Q: The target is [ribosomal protein bS18]-alanine N-acetyltransferase from Gammaproteobacteria.

Target sequence: MSSGTSVYQAVASAGDRVRSLSDQDLPAMVAIERASYRRPWAESIFRDCFRPDYQLWGVESDGGLRGYAVVACLFDEAHLLNLCLHPEDRRRGMGRCLLRHAVTAAFDAGMARMILEVRRSNIGAQHLYESEGFLRIGERPGYYPDVPEREDAVVLSLEAPGSRDRR

Starting nanobody binder: EVQLVESGGGLVQAGGSLRLSCVASGIPLDKVTIAWYRQPPGNERDWVATIYKSRFRIADSVKGRFTVSRDNAKNTLYLQMNSLEPEDTATYYCWDFLTLIWGQGTLVTVSS

The two are predicted to dock like this:
């Protein structure tokens, strides 16, 4: 019934596109990061992500980069290290689109699961991940720097599809 | 706060051995992925080895001479370097693949 694959881009966002990123995108990534977080990643951290075992995805709208995802592939596990949207674009479904693309690309590359950490206080992001099938598998006390005190992380995991038949 | 501290560097004659340590604090070692990198003088950082859970990879250039191990009770990752050559002279760093934090580095000098 569903004719999903070619319709995904048209239904998700007219004019929005997901693409791989290169080091030429670094200035735009840094700008989005600095606009989005109180404690942004340093530029050197982004530069370290341009290597073969990382997948970097960006979502563009109206000719400009509006968000990015950084995925580290380590053996058979993908780690979503950062999923960041420009503050002006957070409520337009771009985050879900970018997340789905990152998940699909990781599993197509042979990863068995995707793992991420998210701030305990970031209820919106937790709801997004849970609605996409991520399950809570743990916690990391004091994982994130913050003021006046460090904040815990919730650890979420999504297993690659195809194993659900034994239900 | 997460910190990585390397130690064990020094001067060693060619053919000798050294064991480097990377002590993690602020996060349990079994929850991090540590890579060893080295930076020869005047060059970029080169990947040496990675350990993740019970799995590891070693760079071809040092395979058979370098090994990695860890002690979870001490929250410490080790790089055992045997049959050292002058080309192994570098500052050695540990790096957490997931938090993207670097250690300060420890200098290894291999003299002929």

A: All structures and binding effects here are computed, and confirming them would take experiments.

Q: Binder F97 touches target D53, Y54, A72 and L74, with a backbone hydrogen bond to Y54, while binder T99 rests against target Y143. Does F97Y+T99Y show enhanced affinity over the starting design?

A: Yes, predicted affinity is enhanced, making this the best design so far. Y97 keeps only the packing against target Y54 and L74, and Y99 meets target Y143. Binder T50 gains contact with target F75, though binder K53 loses its salt bridge to target E77. Aromatic pairing with Y143 may help, but neither mutation can be credited alone.

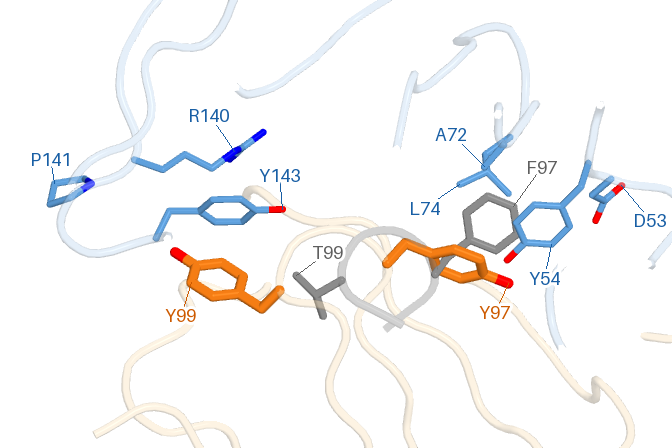
F97Y+T99Y near target Y54, L74 and Y143, with old side chains gray, new ones orange and target residues blue. Here and below, any dashes link polar atoms that lie close in one sampled model; only those that persist from model to model count as bonds in the text.

Q: Binder Y97 touches target Y54 and L74; binder L98 touches target H79 and R140 and makes a backbone hydrogen bond to Y143. Would Y97F+L98K be a step backward?

A: No, the prediction is more like standing still, so neither mutation is kept. F97 recovers the backbone bond to target Y54. K98 forms a salt bridge with target E117 but lies near the positive R140, so attraction and repulsion may cancel.

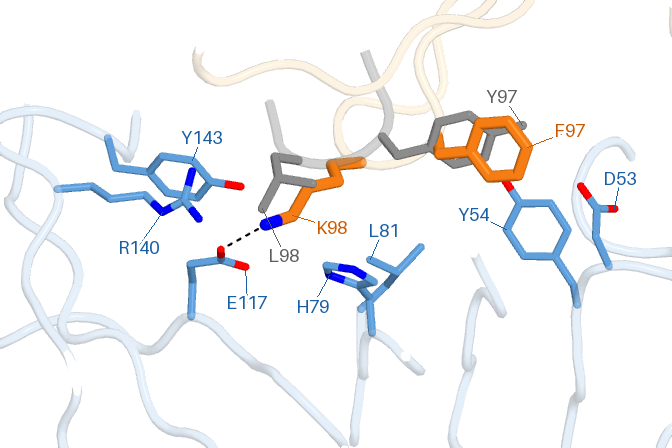
Y97F+L98K beside target Y54, E117 and R140.

Q: Binder T50 and R55 lie against target F75, and R55 forms a salt bridge with target D76. With T50L+R55Y, would the complex be more or less stable?

A: Far less stable, by prediction. No reliable binding arrangement emerges, so the new contacts are unknown. Tyrosine cannot supply the charge that paired with target D76, and leucine may crowd F75.

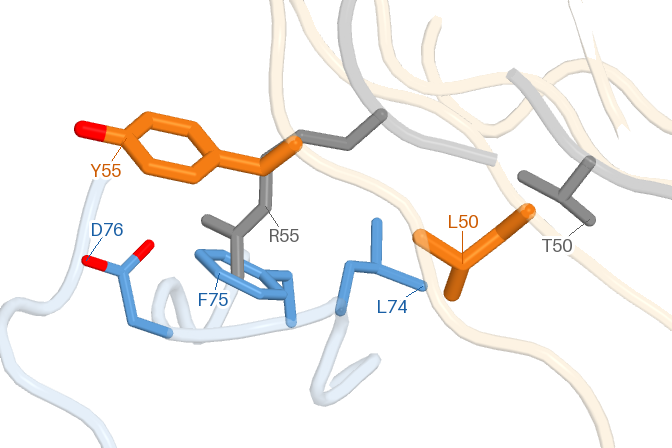
T50L+R55Y with target L74, F75 and D76.

Q: Binder I51 only grazes target F75, while binder Y52 contacts target F75 and E77, hydrogen-bonding to the latter. Could I51V+Y52I weaken the interaction?

A: Yes, it is expected to weaken it greatly, and the mutant cannot be placed with confidence. Losing tyrosine's ring and hydroxyl is a plausible cause, though I51V may contribute.

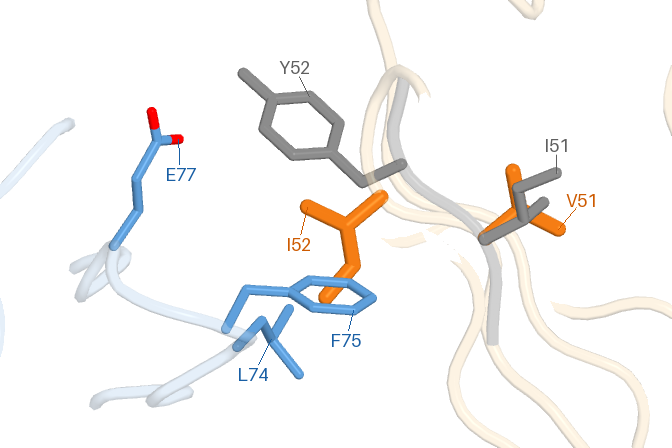
I51V+Y52I laid onto the earlier design's pose, near target L74, F75 and E77.

Q: Y52P+Y99D replaces that same tyrosine and the one against target Y143. Does this mutant bind more tightly than the best design so far?

A: No, modelled binding is weaker. P52 still touches target F75 but loses E77. D99 hydrogen-bonds to target Y143, while binder L98 loses its backbone bond there. The new polar contact probably cannot repay what the aromatic side chains provided.

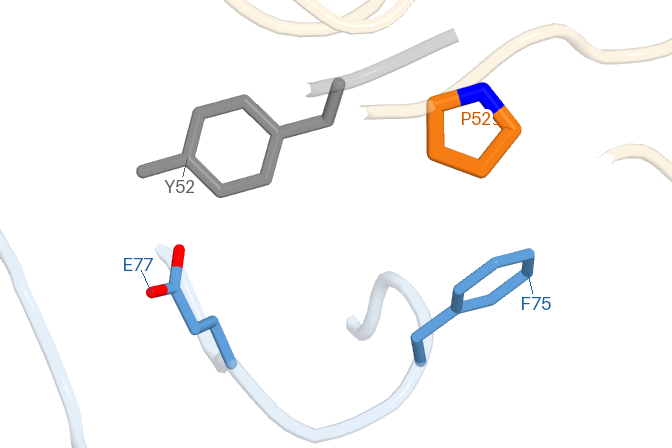
Y52P beside target F75 and E77.

Q: Binder L98 contacts target H79, R140 and Y143, and binder L100 leans on target W41. Is it correct to say that L98V+L100Q outperforms the best design so far?

A: No, it is predicted to underperform badly, with no dependable placement on the target. Valine shortens one leucine and glutamine makes the other position polar, so hydrophobic packing probably suffers.

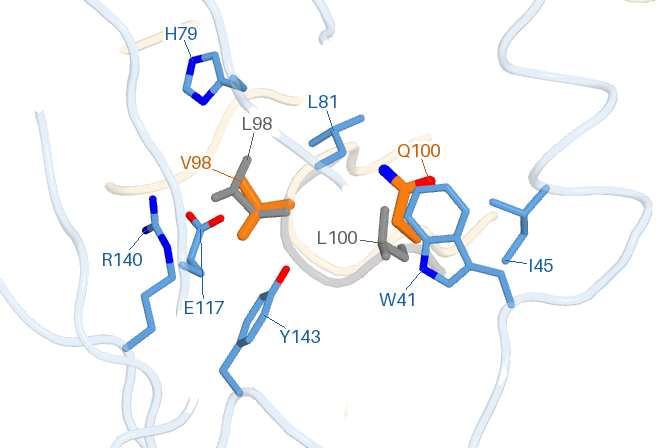
L98V+L100Q near target W41, H79, R140 and Y143.

Q: Binder Y52 and R57 both touch target F75, with Y52 also bonding to target E77. Does Y52N+R57Y show enhanced affinity?

A: No, computed affinity is sharply diminished, and how the mutant would sit is uncertain. Asparagine can hydrogen-bond but may be too short to stand in for tyrosine. The effect of R57Y cannot be separated out.

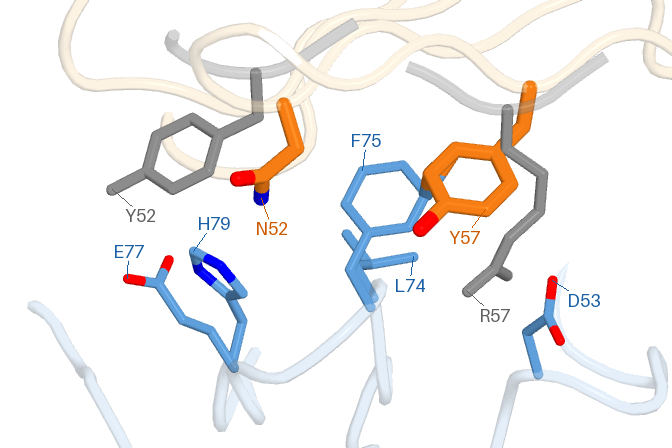
Y52N+R57Y with target D53, F75 and E77.

Q: Binder R55 and R57 both rest on target F75, and R55 pairs with target D76. Would R55P+R57P be a step backward?

A: Yes, predicted binding worsens greatly, leaving no trustworthy structure. The prolines remove positive charge near an acidic target loop and may also distort the binder's CDR2 backbone.

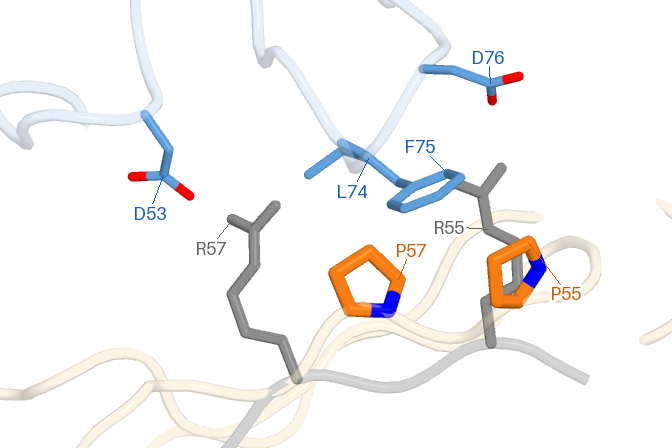
R55P+R57P near target D53, F75 and D76.

Q: R55Y+L98P replaces the arginine paired with target D76 and the leucine contacting target H79, R140 and Y143. Would the complex be more or less stable?

A: Much less stable in the prediction, with no clear binding geometry. Tyrosine cannot make the salt bridge, and proline could bend the binder's CDR3 out of shape.

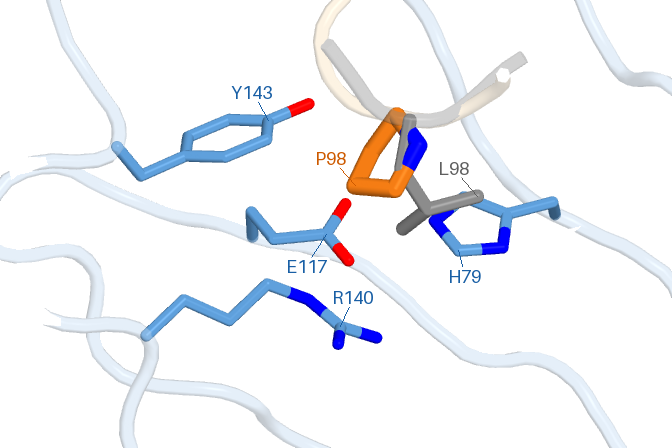
L98P laid onto the earlier design's pose, near target H79, R140 and Y143.

Q: Binder K31 makes a backbone hydrogen bond to target R140, and binder Y97 touches target Y54 and L74. Could K31L+Y97W weaken the interaction?

A: Unlikely; it is predicted to strengthen it, and this becomes the best design so far. L31 packs against target R140 and Y143. W97 touches target D53 and L74, with a backbone bond to Y54. Binder D30 gains a salt bridge to target R140, and binder Y52 a hydrogen bond to target H79. These gains may outweigh the loss of binder L98's bond to target Y143 and binder T50's contact with target F75.

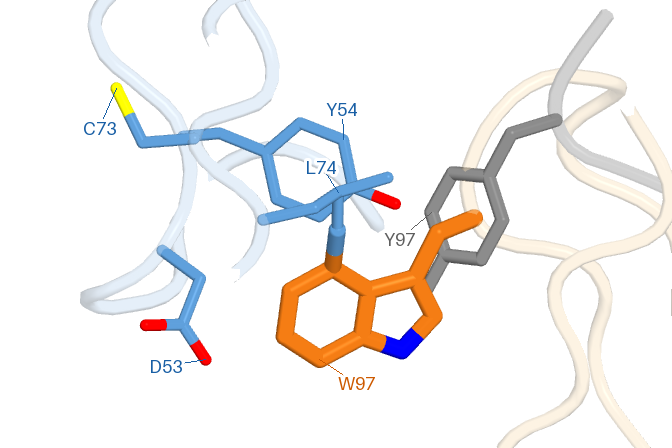
Y97W beside target D53, Y54 and L74.

Q: R55K+W97Y changes that tryptophan, along with the arginine contacting target F75 and D76. Does this mutant bind more tightly than the best design so far?

A: Yes, it is predicted to bind far more tightly, and both mutations are carried forward. K55 preserves the packing on target F75 and the salt bridge to D76. Y97 keeps tryptophan's contacts while adding a hydrogen bond to target D53 and packing against Y54. Binder T50 regains target F75. Tyrosine's hydroxyl may suit this partly polar patch, but Y97 also appears in an earlier best design, so the gain over that one comes from K31L and R55K taken together.

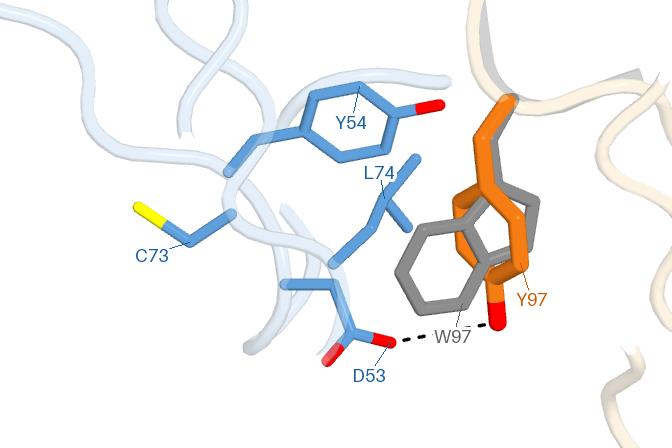
W97Y beside target D53, Y54 and L74.

Q: Binder F56 just brushes target F75, while binder L100 now nestles among target W41, I45, C49, Y54 and L81. Is it correct to say that F56T+L100I outperforms the best design so far?

A: No, predicted performance is on par, and the mutant is set aside. T56 remains peripheral and I100 reaches the same target residues, suggesting that this hydrophobic pocket accepts either isomer.

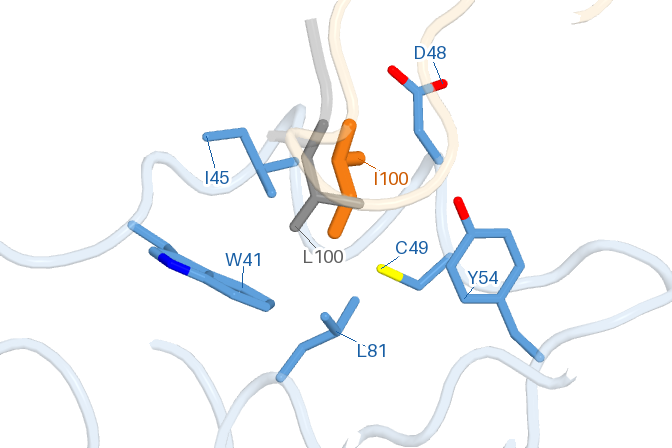
L100I among target W41, I45, C49, Y54 and L81.

Q: Binder T33 touches target L74, and binder L98 now meets target L74, H79 and L81. Does T33W+L98F show enhanced affinity?

A: No, modelled affinity is greatly diminished. W33 touches target A72 and L74, while F98 touches target H79, L81 and Y143. These contacts do not explain the drop, though the larger rings may fit poorly.

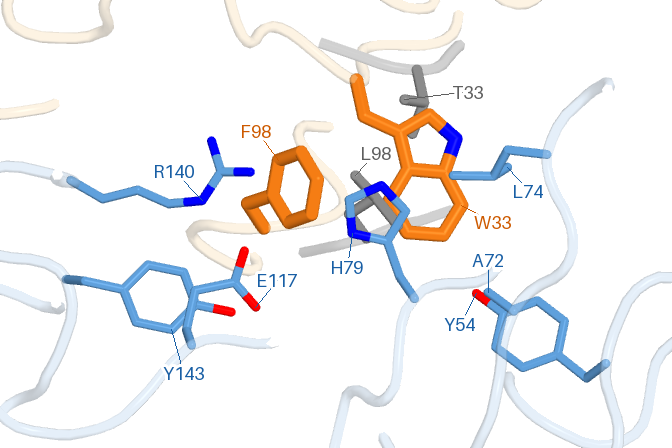
T33W+L98F near target A72, L74, H79 and Y143.

Q: Binder D30 pairs with target R140. Binder Y52 lies against target L74, F75 and E77, hydrogen-bonding to E77 and H79. Would D30E+Y52L be a step backward?

A: Yes, binding is expected to worsen severely. E30 finds no lasting contact, and L52 keeps only target F75. Leucine cannot make tyrosine's hydrogen bonds, and the salt bridge may depend on side-chain length as well as charge.

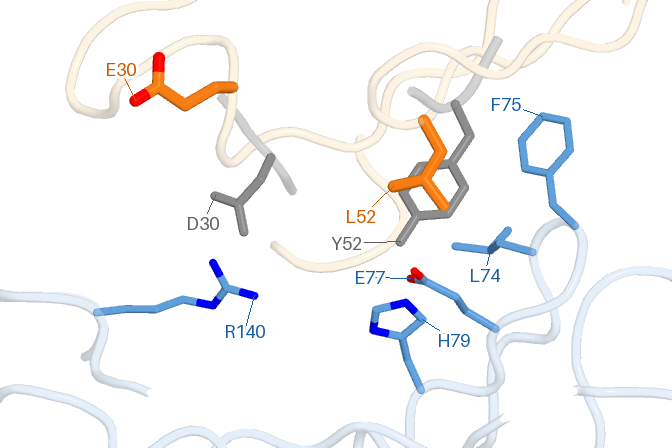
D30E+Y52L with target F75, E77, H79 and R140.

Q: Binder L98 sits against target L74, H79 and L81, and binder L100 occupies the pocket by target W41. With L98F+L100R, would the complex be more or less stable?

A: Far less stable, as computed. R100 retains only target W41. F98 touches target H79 and R140 with a backbone bond to Y143, and binder D30 loses its salt bridge. A charged arginine is probably ill suited to the hydrophobic pocket, although L98F may share the blame.

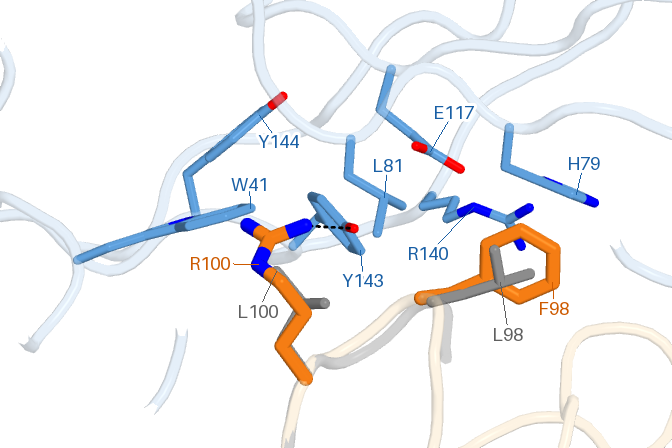
L98F+L100R near target W41, H79 and R140, with the old binder laid onto the new pose.

Q: Binder P28 makes only glancing contact with target R140. Could P28A+L98N, which also replaces the leucine against target L74, H79 and L81, weaken the interaction?

A: Yes, the prediction is a large weakening. A28 has no persistent contact, and N98 trades the packing for a hydrogen bond to target H79. Binder Y52 loses its own bond to that histidine, and binder D30 its salt bridge. A small polar side chain seems a poor substitute for leucine here.

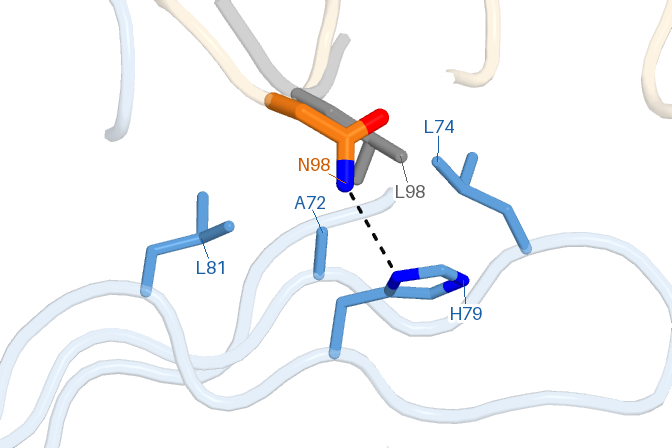
L98N beside target L74, H79 and L81.

Q: Binder D30 pairs with target R140, while binder R57 touches target F75 and now forms a salt bridge with target D53. Does D30R+R57T bind more tightly than the best design so far?

A: No, predicted binding is far weaker. R30 makes no stable contact, and T57 keeps only target F75. The lost salt bridges are a likely cause, and target R140 may also repel the new arginine.

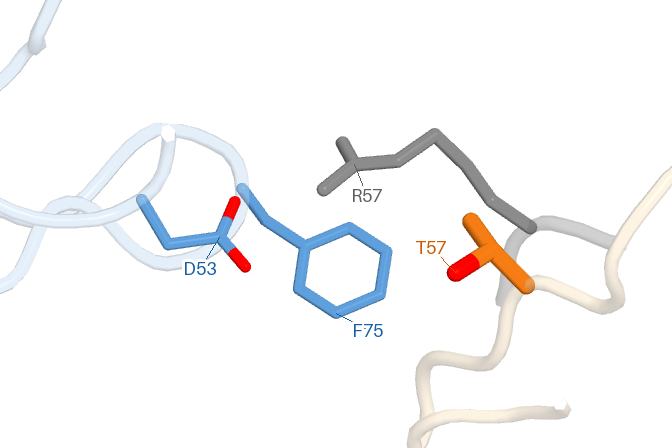
R57T beside target D53 and F75.

Q: Which design is best overall?

A: The one carrying K31L+R55K+F97Y+T99Y, which is predicted to bind far better than the start.

Its sequence: EVQLVESGGGLVQAGGSLRLSCVASGIPLDLVTIAWYRQPPGNERDWVATIYKSKFRIADSVKGRFTVSRDNAKNTLYLQMNSLEPEDTATYYCWDYLYLIWGQGTLVTVSS

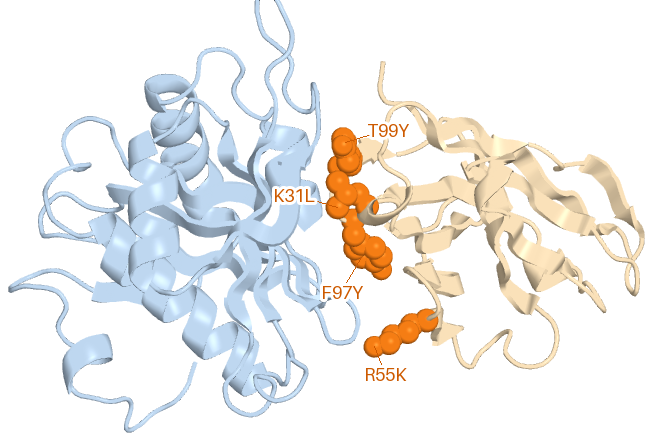
The whole final complex, with the target pale blue, the binder pale orange and the side chains of K31L+R55K+F97Y+T99Y as orange spheres.

Q: What does this target want from a binder?

A: The predictions favor aliphatic packing supported by tyrosines and matched charges, though paired mutations leave individual contributions uncertain. In CDR3, they favor leucine at 98 against target L74, H79 and L81, and leucine or isoleucine at 100 in the pocket by target W41. Binder Y97 engages target D53 and Y54, while binder Y99 and L31 cover target Y143. In CDR2, Y52 supplies a ring for target L74 and F75 and hydrogen bonds for E77 and H79.

The favored charges are binder D30 opposite target R140, binder K53 opposite target E77, binder K55 opposite target D76, and binder R57 opposite target D53. The predictions argue against replacing binder Y52, removing the charge at 30, 55 or 57, or putting proline into the contact loops. They also disfavor mutants with an aromatic or shortened side chain at 98, or a polar or charged one at 100.